# Reading a nanobody interface with a BppU N-terminal domain-containing protein

The target is a BppU N-terminal domain-containing protein from Caudoviricetes, the tailed bacteriophages, and the sequence used here may be just one domain of it. The site lies almost entirely on β-strands and mixes hydrophobic side chains with charged ones. The binder is a nanobody of 119 residues.

Target sequence: MMRKNFEIIKGDTLAFAVEIGFDDNPTDLEEASFTVKRNADGENLFQKRLNHGITKVASMGNKLYYRIRVSPWDTKQLEGGFYYYDLEIRINGDVFTILNGLFIIENDITEY

Starting nanobody: EVQLVESGGGLVKPGGSLRLSCAASGFTLSEHPMFWFRQAPGKEREFVSAINRAGNLAYADSVKGRFTISRDNAKNSLYLQMNSLRAEDTAVYYCVTLLREGGIFIEYWGQGTLVTVSS

This is the structural model for those sequences.
């Protein structure tokens, strides 16, 4: 599990990839979710899921590469501030949080 | 500054061959996952091939047995040998790398090189 903070301007696209390693031949993810909340215990503000903002890029050797895309509409209507996120995966029935941290939203300079 | 510059695209008849090159600067190509993607007119970008630091390879099913990815570490360059080309291989081909930043990878894309397969 890795801690990482994101800082974006609301309404911008955020795209990044993650590498998931295995000791033996990998299987594909069964589920994946990138979830953003106002508070650590609060309601989900938005969520990206496998085949809905989270897509497989490739597998090479014992590594899987997945891309996470947060679209402009996920954040356009959010107030600037500090939010919380995690990235959870499910594989072979087991659930892992592979990233978590702060999701920092800054106001757009060109607001209308 | 990270840069990726593709070359070697052109017009070729079906059944022909082309070799694409990607010159990398600003990073050591052999230390990072390297990819070829392509985008046909009116379609989404799609995965073609990859090679990682360890030398593991991946190919899209549509190109297996026809395309070969390789790299030359001394020239800091990535290659795609394309044989038995078909009309459906017509696309802009992109060289792509992932550079690690903390727990994630940041994507860098070249400008692309056009491959046209036509009679």
């Amino acid at each position: 599990m890795m801690r990482k903070n994101f800082e974006i301007i609301k309404g911008d696209t955020l795209a990044f990839a993650v590498e998931i390693g295995f000791d033996d031949n990998p299987t594909d993810l069964e589920e994946a979710s990138f979830t953003v909340k106002r508070n650590a215990d609060g309601e989900n503000l938005f969520q990206k899921r496998l085949n809905h903002g989270i897509t497989k890029v490739a597998s090479m050797g014992n590594k899987l590469y997945y891309r996470i895309r947060v679209s402009p509409w996920d954040t356009k209507q959010l107030e600037g501030g500090f939010y919380y996120y995690d990235l959870e995966i499910r594989i072979n029935g087991d659930v892992f949080t592979i990233l978590n941290g702060l999701f920092i939203i800054e106001n757009d300079i060109t607001e209308y | 500054e990270v840069q990726l510059v593709e070359s070697g695209g052109g017009l070729v008849k079906p059944g022909g061959s082309l070799r694409l090159s990607c010159a990398a600067s600003g990073f050591t190509l052999s230390e990072h996952p390297m990819f070829w993607f392509r985008q046909a007119p009116g379609k989404e970008r799609e995965f073609v091939s990859a090679i990682n630091r360890a030398g593991n390879l991946a190919y899209a099913d549509s190109v297996k047995g026809r395309f070969t990815i390789s790299r030359d570490n001394a020239k800091n360059s990535l290659y795609l040998q394309m044989n038995s080309l078909r009309a459906e291989d017509t696309a802009v081909y992109y060289c792509v790398t992932l550079l690690r930043e903390g727990g994630i990878f940041i994507e860098y894309w070249g400008q692309g090189t056009l491959v046209t397969v036509s009679s």

All structures and binding effects described here come from computation, not measurement. Numbering is sequential along each chain and follows no antibody scheme.

In the starting model, the nanobody's CDR2 gathers A50, N52 and N56 around target M60. From CDR1, P33 meets target Y65 and F35 meets target V57 and M60, while framework residues F37 and F47 rest on target V57 and A58, respectively. In CDR3, F105 forms a backbone hydrogen bond with target A17, which binder L98 also touches, and I104 lies among target K4, F6, F16 and L99. Salt bridges join binder R100 to target E19 and binder E107 to target R67.

Each variant is built on the best design so far, the incumbent, and compared with it. Mutations always refer to the nanobody.

## N52D

The N52D variant is predicted to bind the target better than the starting design. This CDR2 residue lies against target M60 both before and after, and elsewhere binder L98 gains a contact with target Y65. Aspartate keeps the shape of asparagine and adds a charge, but no new salt bridge appears, so the benefit may come from a small shift in how the nanobody sits. N52D is carried forward.

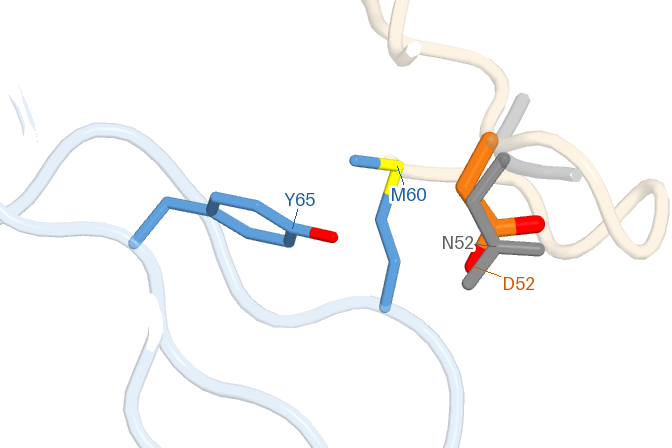
N52D beside target M60 and Y65, with the old side chain in gray, the new one in orange and target residues in blue. Each close-up shows one of several predicted models, with close polar atoms joined by dashes; the discussion ignores those that don't recur across predictions.

## A50I

In the A50I variant, the modelled interaction is greatly weakened. The original alanine in CDR2 sits against target M60, whereas isoleucine yields no reliable bound structure. There are no new contacts to inspect, but a plausible inference is that a branched side chain lacks room here. A50 stays.

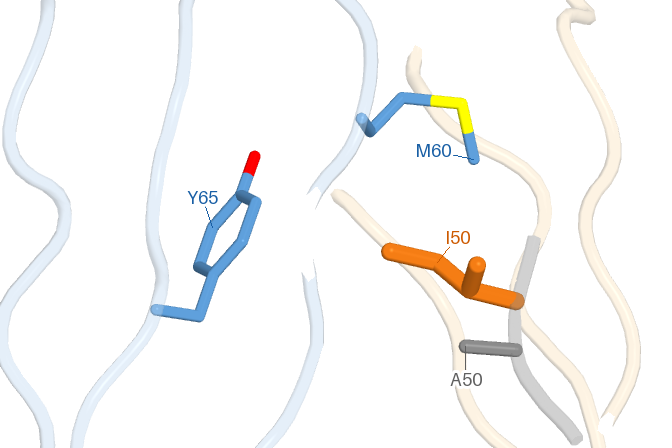
A50I with target M60 and Y65.

## E107F

The E107F mutant is expected to bind about as well as the incumbent. This CDR3 position gives up its salt bridge to target R67, but the ring still lies against that arginine and also reaches target F16 and A17. The added packing may repay the lost charge pairing. With no clear gain, E107 is kept.

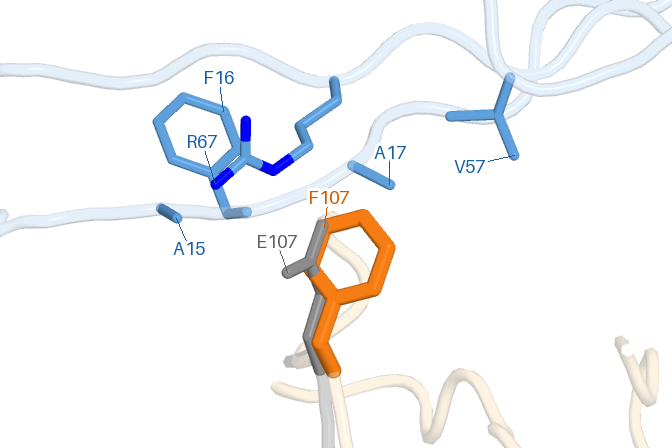
E107F with target A15, F16, A17, V57 and R67.

## F105L

The F105L variant binds better in the prediction. The backbone hydrogen bond from CDR3 to target A17 survives, as does packing against target A17 and E19, and leucine adds contacts with target V18 and Y65. A smaller side chain can touch more of a surface if its shape fits, which seems to be the case here. F105L joins N52D in the incumbent.

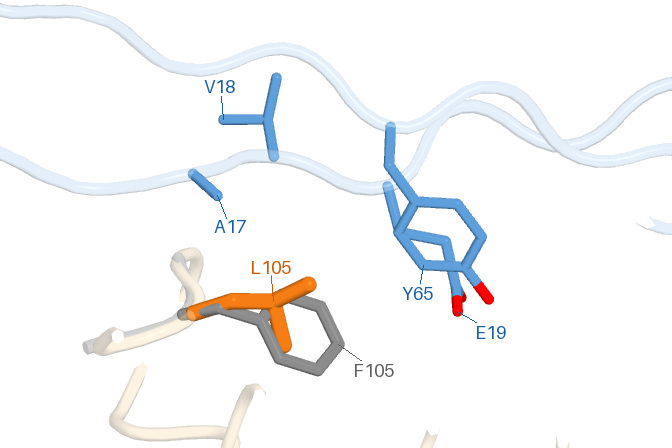
F105L with target A17, V18, E19 and Y65.

## I51D

With I51D, the computed interaction is weakened. Either residue only grazes target M60, so the contacts do not explain the loss. This isoleucine usually faces into a nanobody's fold, where a charge could unsettle CDR2. The mutation is dropped.

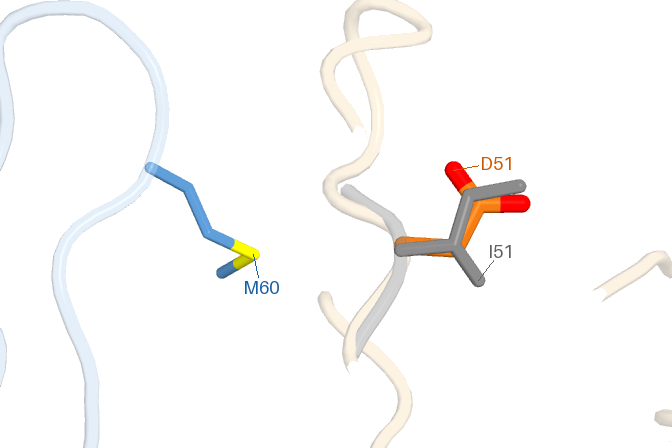
I51D with target M60.

## G103D

The G103D mutant is predicted to hold the target much as the incumbent does. Glycine in CDR3 brushes target M2 and L99, while aspartate makes firmer contact with M2 but finds no charged partner. A closer contact need not bring a benefit, and G103 remains.

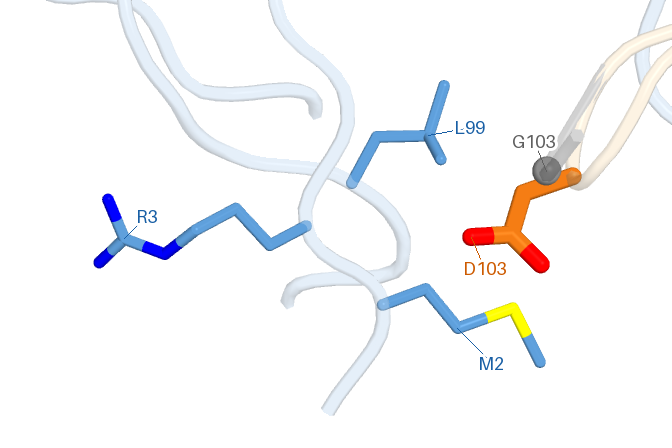
G103D with target M2, R3 and L99.

## D52F

The D52F variant is expected to bind far worse. Aspartate rests against target M60, but with phenylalanine the nanobody cannot be placed on the target with confidence. Aromatic rings often pair well with methionine, yet this spot may be unable to accept the bulk or the loss of polarity. D52 stays.

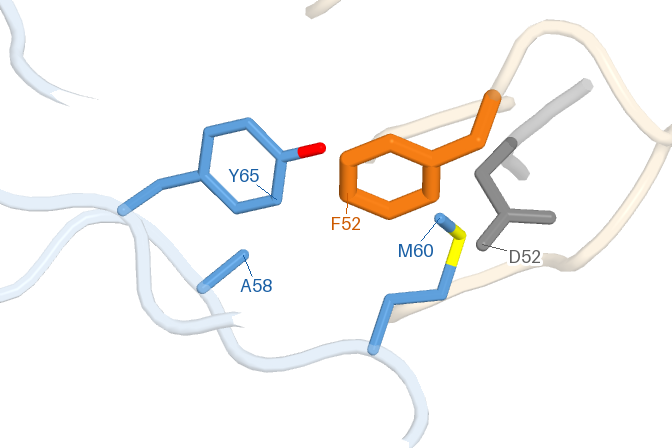
D52F with target A58, M60 and Y65.

## I104V and L105F

In the variant combining I104V and L105F, the modelled interaction is much weaker. The shorter valine keeps target K4, F16 and L99 but no longer reaches F6. Phenylalanine keeps the backbone bond to target A17 but loses target Y65. The earlier comparison at 105 suggests that phenylalanine bears some of the cost, while valine's share is not isolated. Neither is kept.

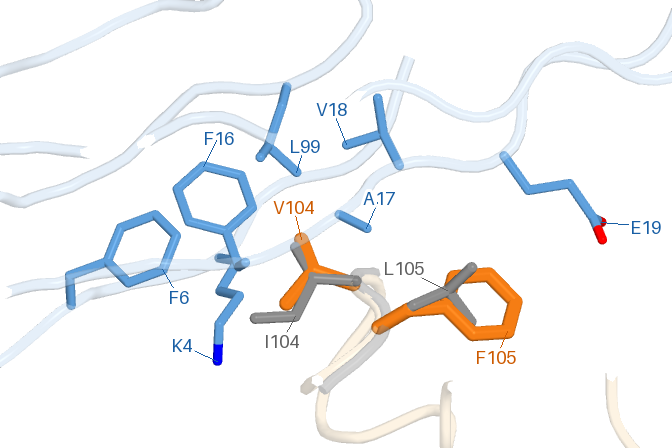
I104V and L105F with target K4, F6, F16, A17, V18, E19 and L99.

## L105Y

The L105Y mutant is predicted to bind far less tightly than the incumbent. Tyrosine retains the backbone bond to target A17 and adds a hydrogen bond to target E19, but it gives up target V18 and Y65. As with phenylalanine, the ring appears to fit this strand less well than leucine, and the extra bond does not make up the difference. L105 remains.

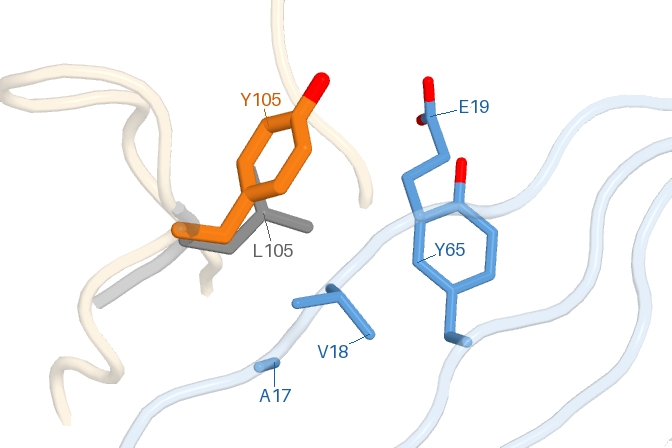
L105Y with target A17, V18, E19 and Y65.

## L105V

The L105V variant binds far worse in the computation. Where leucine touches target A17, V18, E19 and Y65, valine gives no trustworthy complex. Smaller size alone is therefore unlikely to explain leucine's advantage. Valine may be too short, or may branch too near the backbone. The incumbent is unchanged.

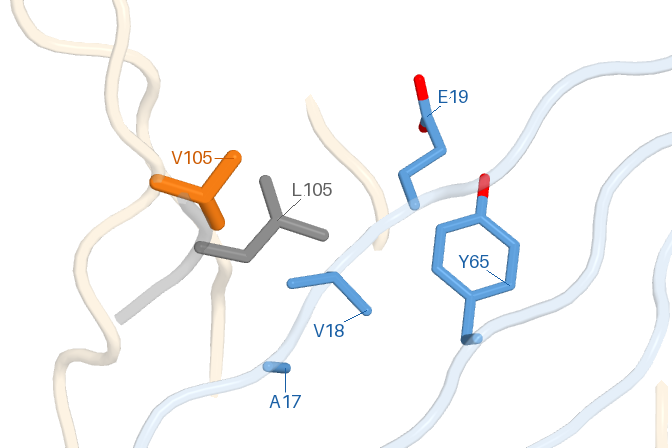
L105V with target A17, V18, E19 and Y65.

## A50V

In the A50V variant, the predicted interaction is sharply weakened. Valine still touches target M60, but binder F35 loses M60 and binder N56 loses target G61. Together with the isoleucine result, this suggests that added bulk at 50 pushes the target away from neighbouring binder residues. Alanine is retained.

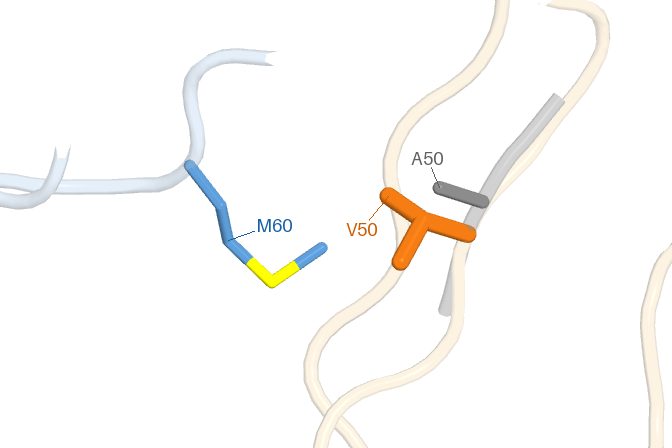
A50V with target M60.

## E107Q

The E107Q mutant is expected to bind much less tightly than the incumbent. Glutamine stays against target R67, but a hydrogen bond replaces the salt bridge. Phenylalanine also removes the charge, yet comes out about even. The likely difference is that the ring offers broader packing in exchange, which glutamine does not. E107 stays.

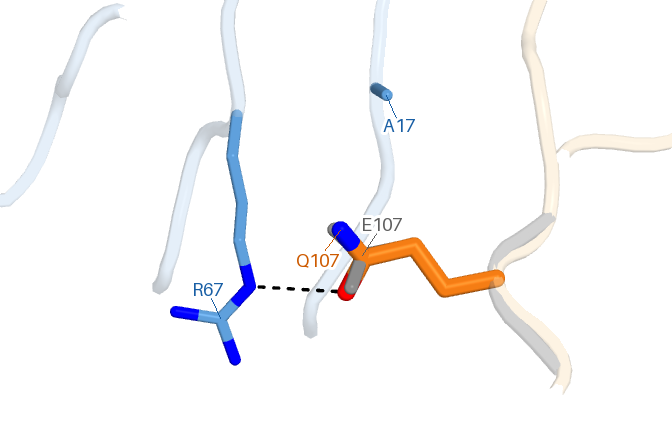
E107Q with target A17 and R67.

## R53S and E101D

The variant with R53S and E101D is predicted to bind better. Position 53 in CDR2 has no lasting target contact as either residue. In CDR3, E101 only skims target K4, whereas the shorter D101 forms a salt bridge with it. That bridge is a tempting explanation, but neither mutation is tested alone, so the credit belongs to the pair. Both enter the incumbent.

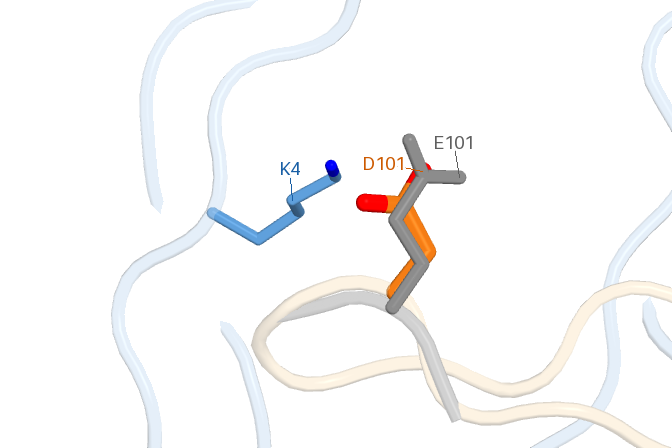
E101D with target K4.

## D52L

With D52L, the computed interaction is greatly weakened. Leucine keeps target M60 and reaches target Y65, but binder P33 loses Y65 and binder N56 loses target G61. The hydrophobic side chain seems to gain its contact at its neighbours' expense. D52 is retained.

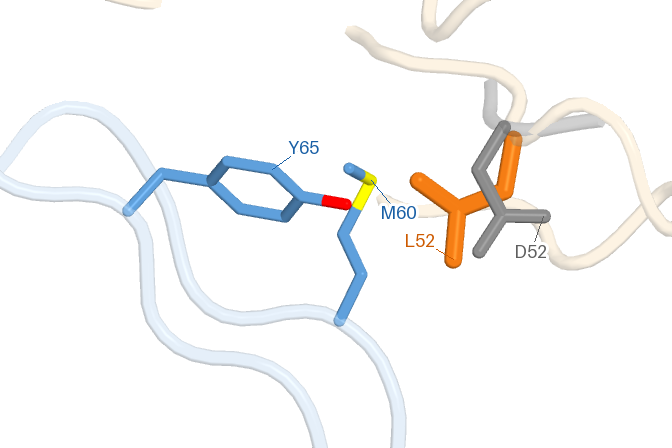
D52L with target M60 and Y65.

## I51L and D52L

The mutant carrying I51L and D52L is expected to bind far less tightly than the incumbent. Position 51 loses its faint contact with target M60, while L52 still lies against that methionine. Binder P33, F35 and N56 lose target Y65, A58 and G61, respectively. D52L is already costly alone, and I51L does not rescue it. Both are dropped.

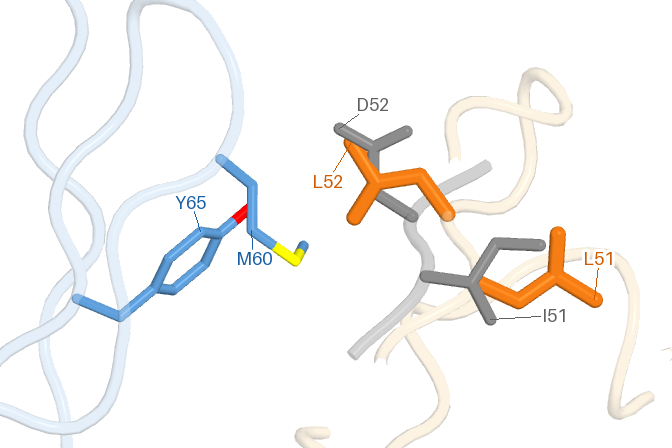
D52L and I51L with target M60 and Y65.

## A58D and L105D

The variant with A58D and L105D binds about as well as the incumbent in the prediction. Binder position 58, in CDR2, moves from target M60 to target A58 and S59, hydrogen bonding to the S59 backbone. Binder D105 keeps its backbone bond and packing with target A17, loses target Y65 and adds a hydrogen bond to the backbone of target E19. Meanwhile, binder F35 trades target A58 for Y65, and binder F47 gains target V57.

Aspartate branches at the same carbon as leucine and may fit the same space. Alternatively, a gain from one mutation may mask a loss from the other. Neither is carried forward.

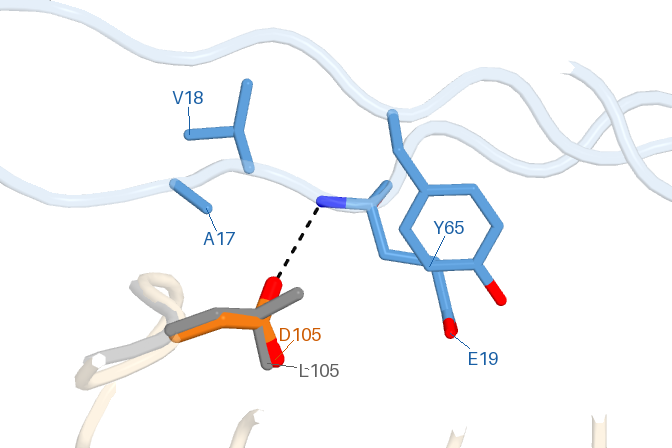
L105D with target A17, V18, E19 and Y65.

## L98S

In the L98S variant, the modelled interaction is weakened. Leucine in CDR3 spans target A17 and Y65, whereas serine makes no persistent contact, and binder F35 also loses target A58. The small polar side chain probably leaves this hydrophobic patch poorly covered. L98 stays.

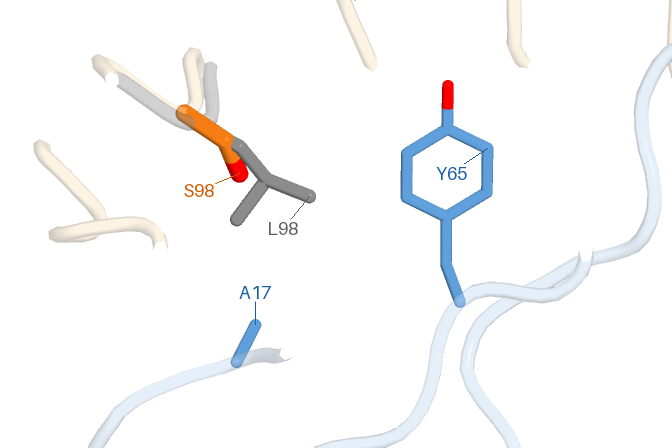
L98S with target A17 and Y65.

## The resulting design

The best design carries N52D, R53S, E101D and F105L. It is predicted to bind far better than the starting nanobody, and its interface is modelled with confidence.

Final sequence: EVQLVESGGGLVKPGGSLRLSCAASGFTLSEHPMFWFRQAPGKEREFVSAIDSAGNLAYADSVKGRFTISRDNAKNSLYLQMNSLRAEDTAVYYCVTLLRDGGILIEYWGQGTLVTVSS

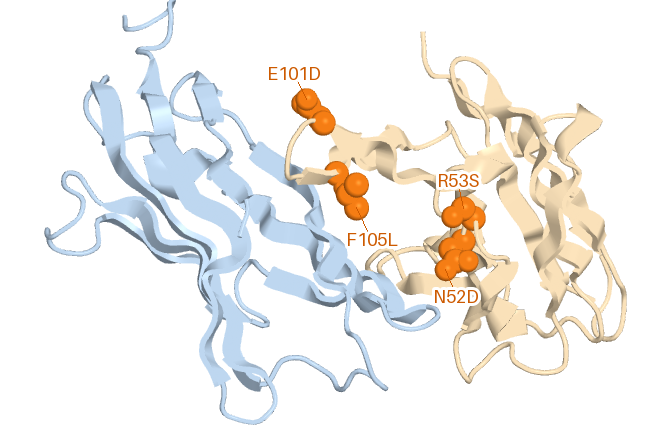
The whole final complex, with the target in pale blue, the nanobody in pale orange and the side chains that differ from the start as orange spheres.

## What this target wants from a binder

Around target M60, the predictions favor a compact CDR2, with alanine at 50 and a small polar residue at 52, preferably aspartate. Avoid branched side chains at 50, leucine or phenylalanine at 52, and aspartate at 51. Watch the neighbours too, because several poor variants keep their own contact while binder P33, F35 or N56 loses one. Framework F37 and F47 also contact this side of the site, though their preferences are untested.

Along the target strand bearing A17, the predictions favor aliphatic CDR3 side chains of the right shape. Leucines at 98 and 105 both reach target A17 and Y65, and the backbone at 105 pairs with the strand. Avoid serine at 98 and valine or the aromatic residues phenylalanine and tyrosine at 105, where aspartate is seen to be tolerated only in company with A58D. Isoleucine at 104 reaches target F6 and is the safer choice, although that evidence comes from a double mutant.

For the target's charged residues, the best model supplies opposite charges: binder R100 for target E19, D101 for target K4 and E107 for target R67. R100 is never varied, and D101 is favored as a pair with S53. The clearest evidence is at 107, where the predictions favor keeping the salt bridge or replacing it with phenylalanine's broader packing, and disfavor a neutral amide.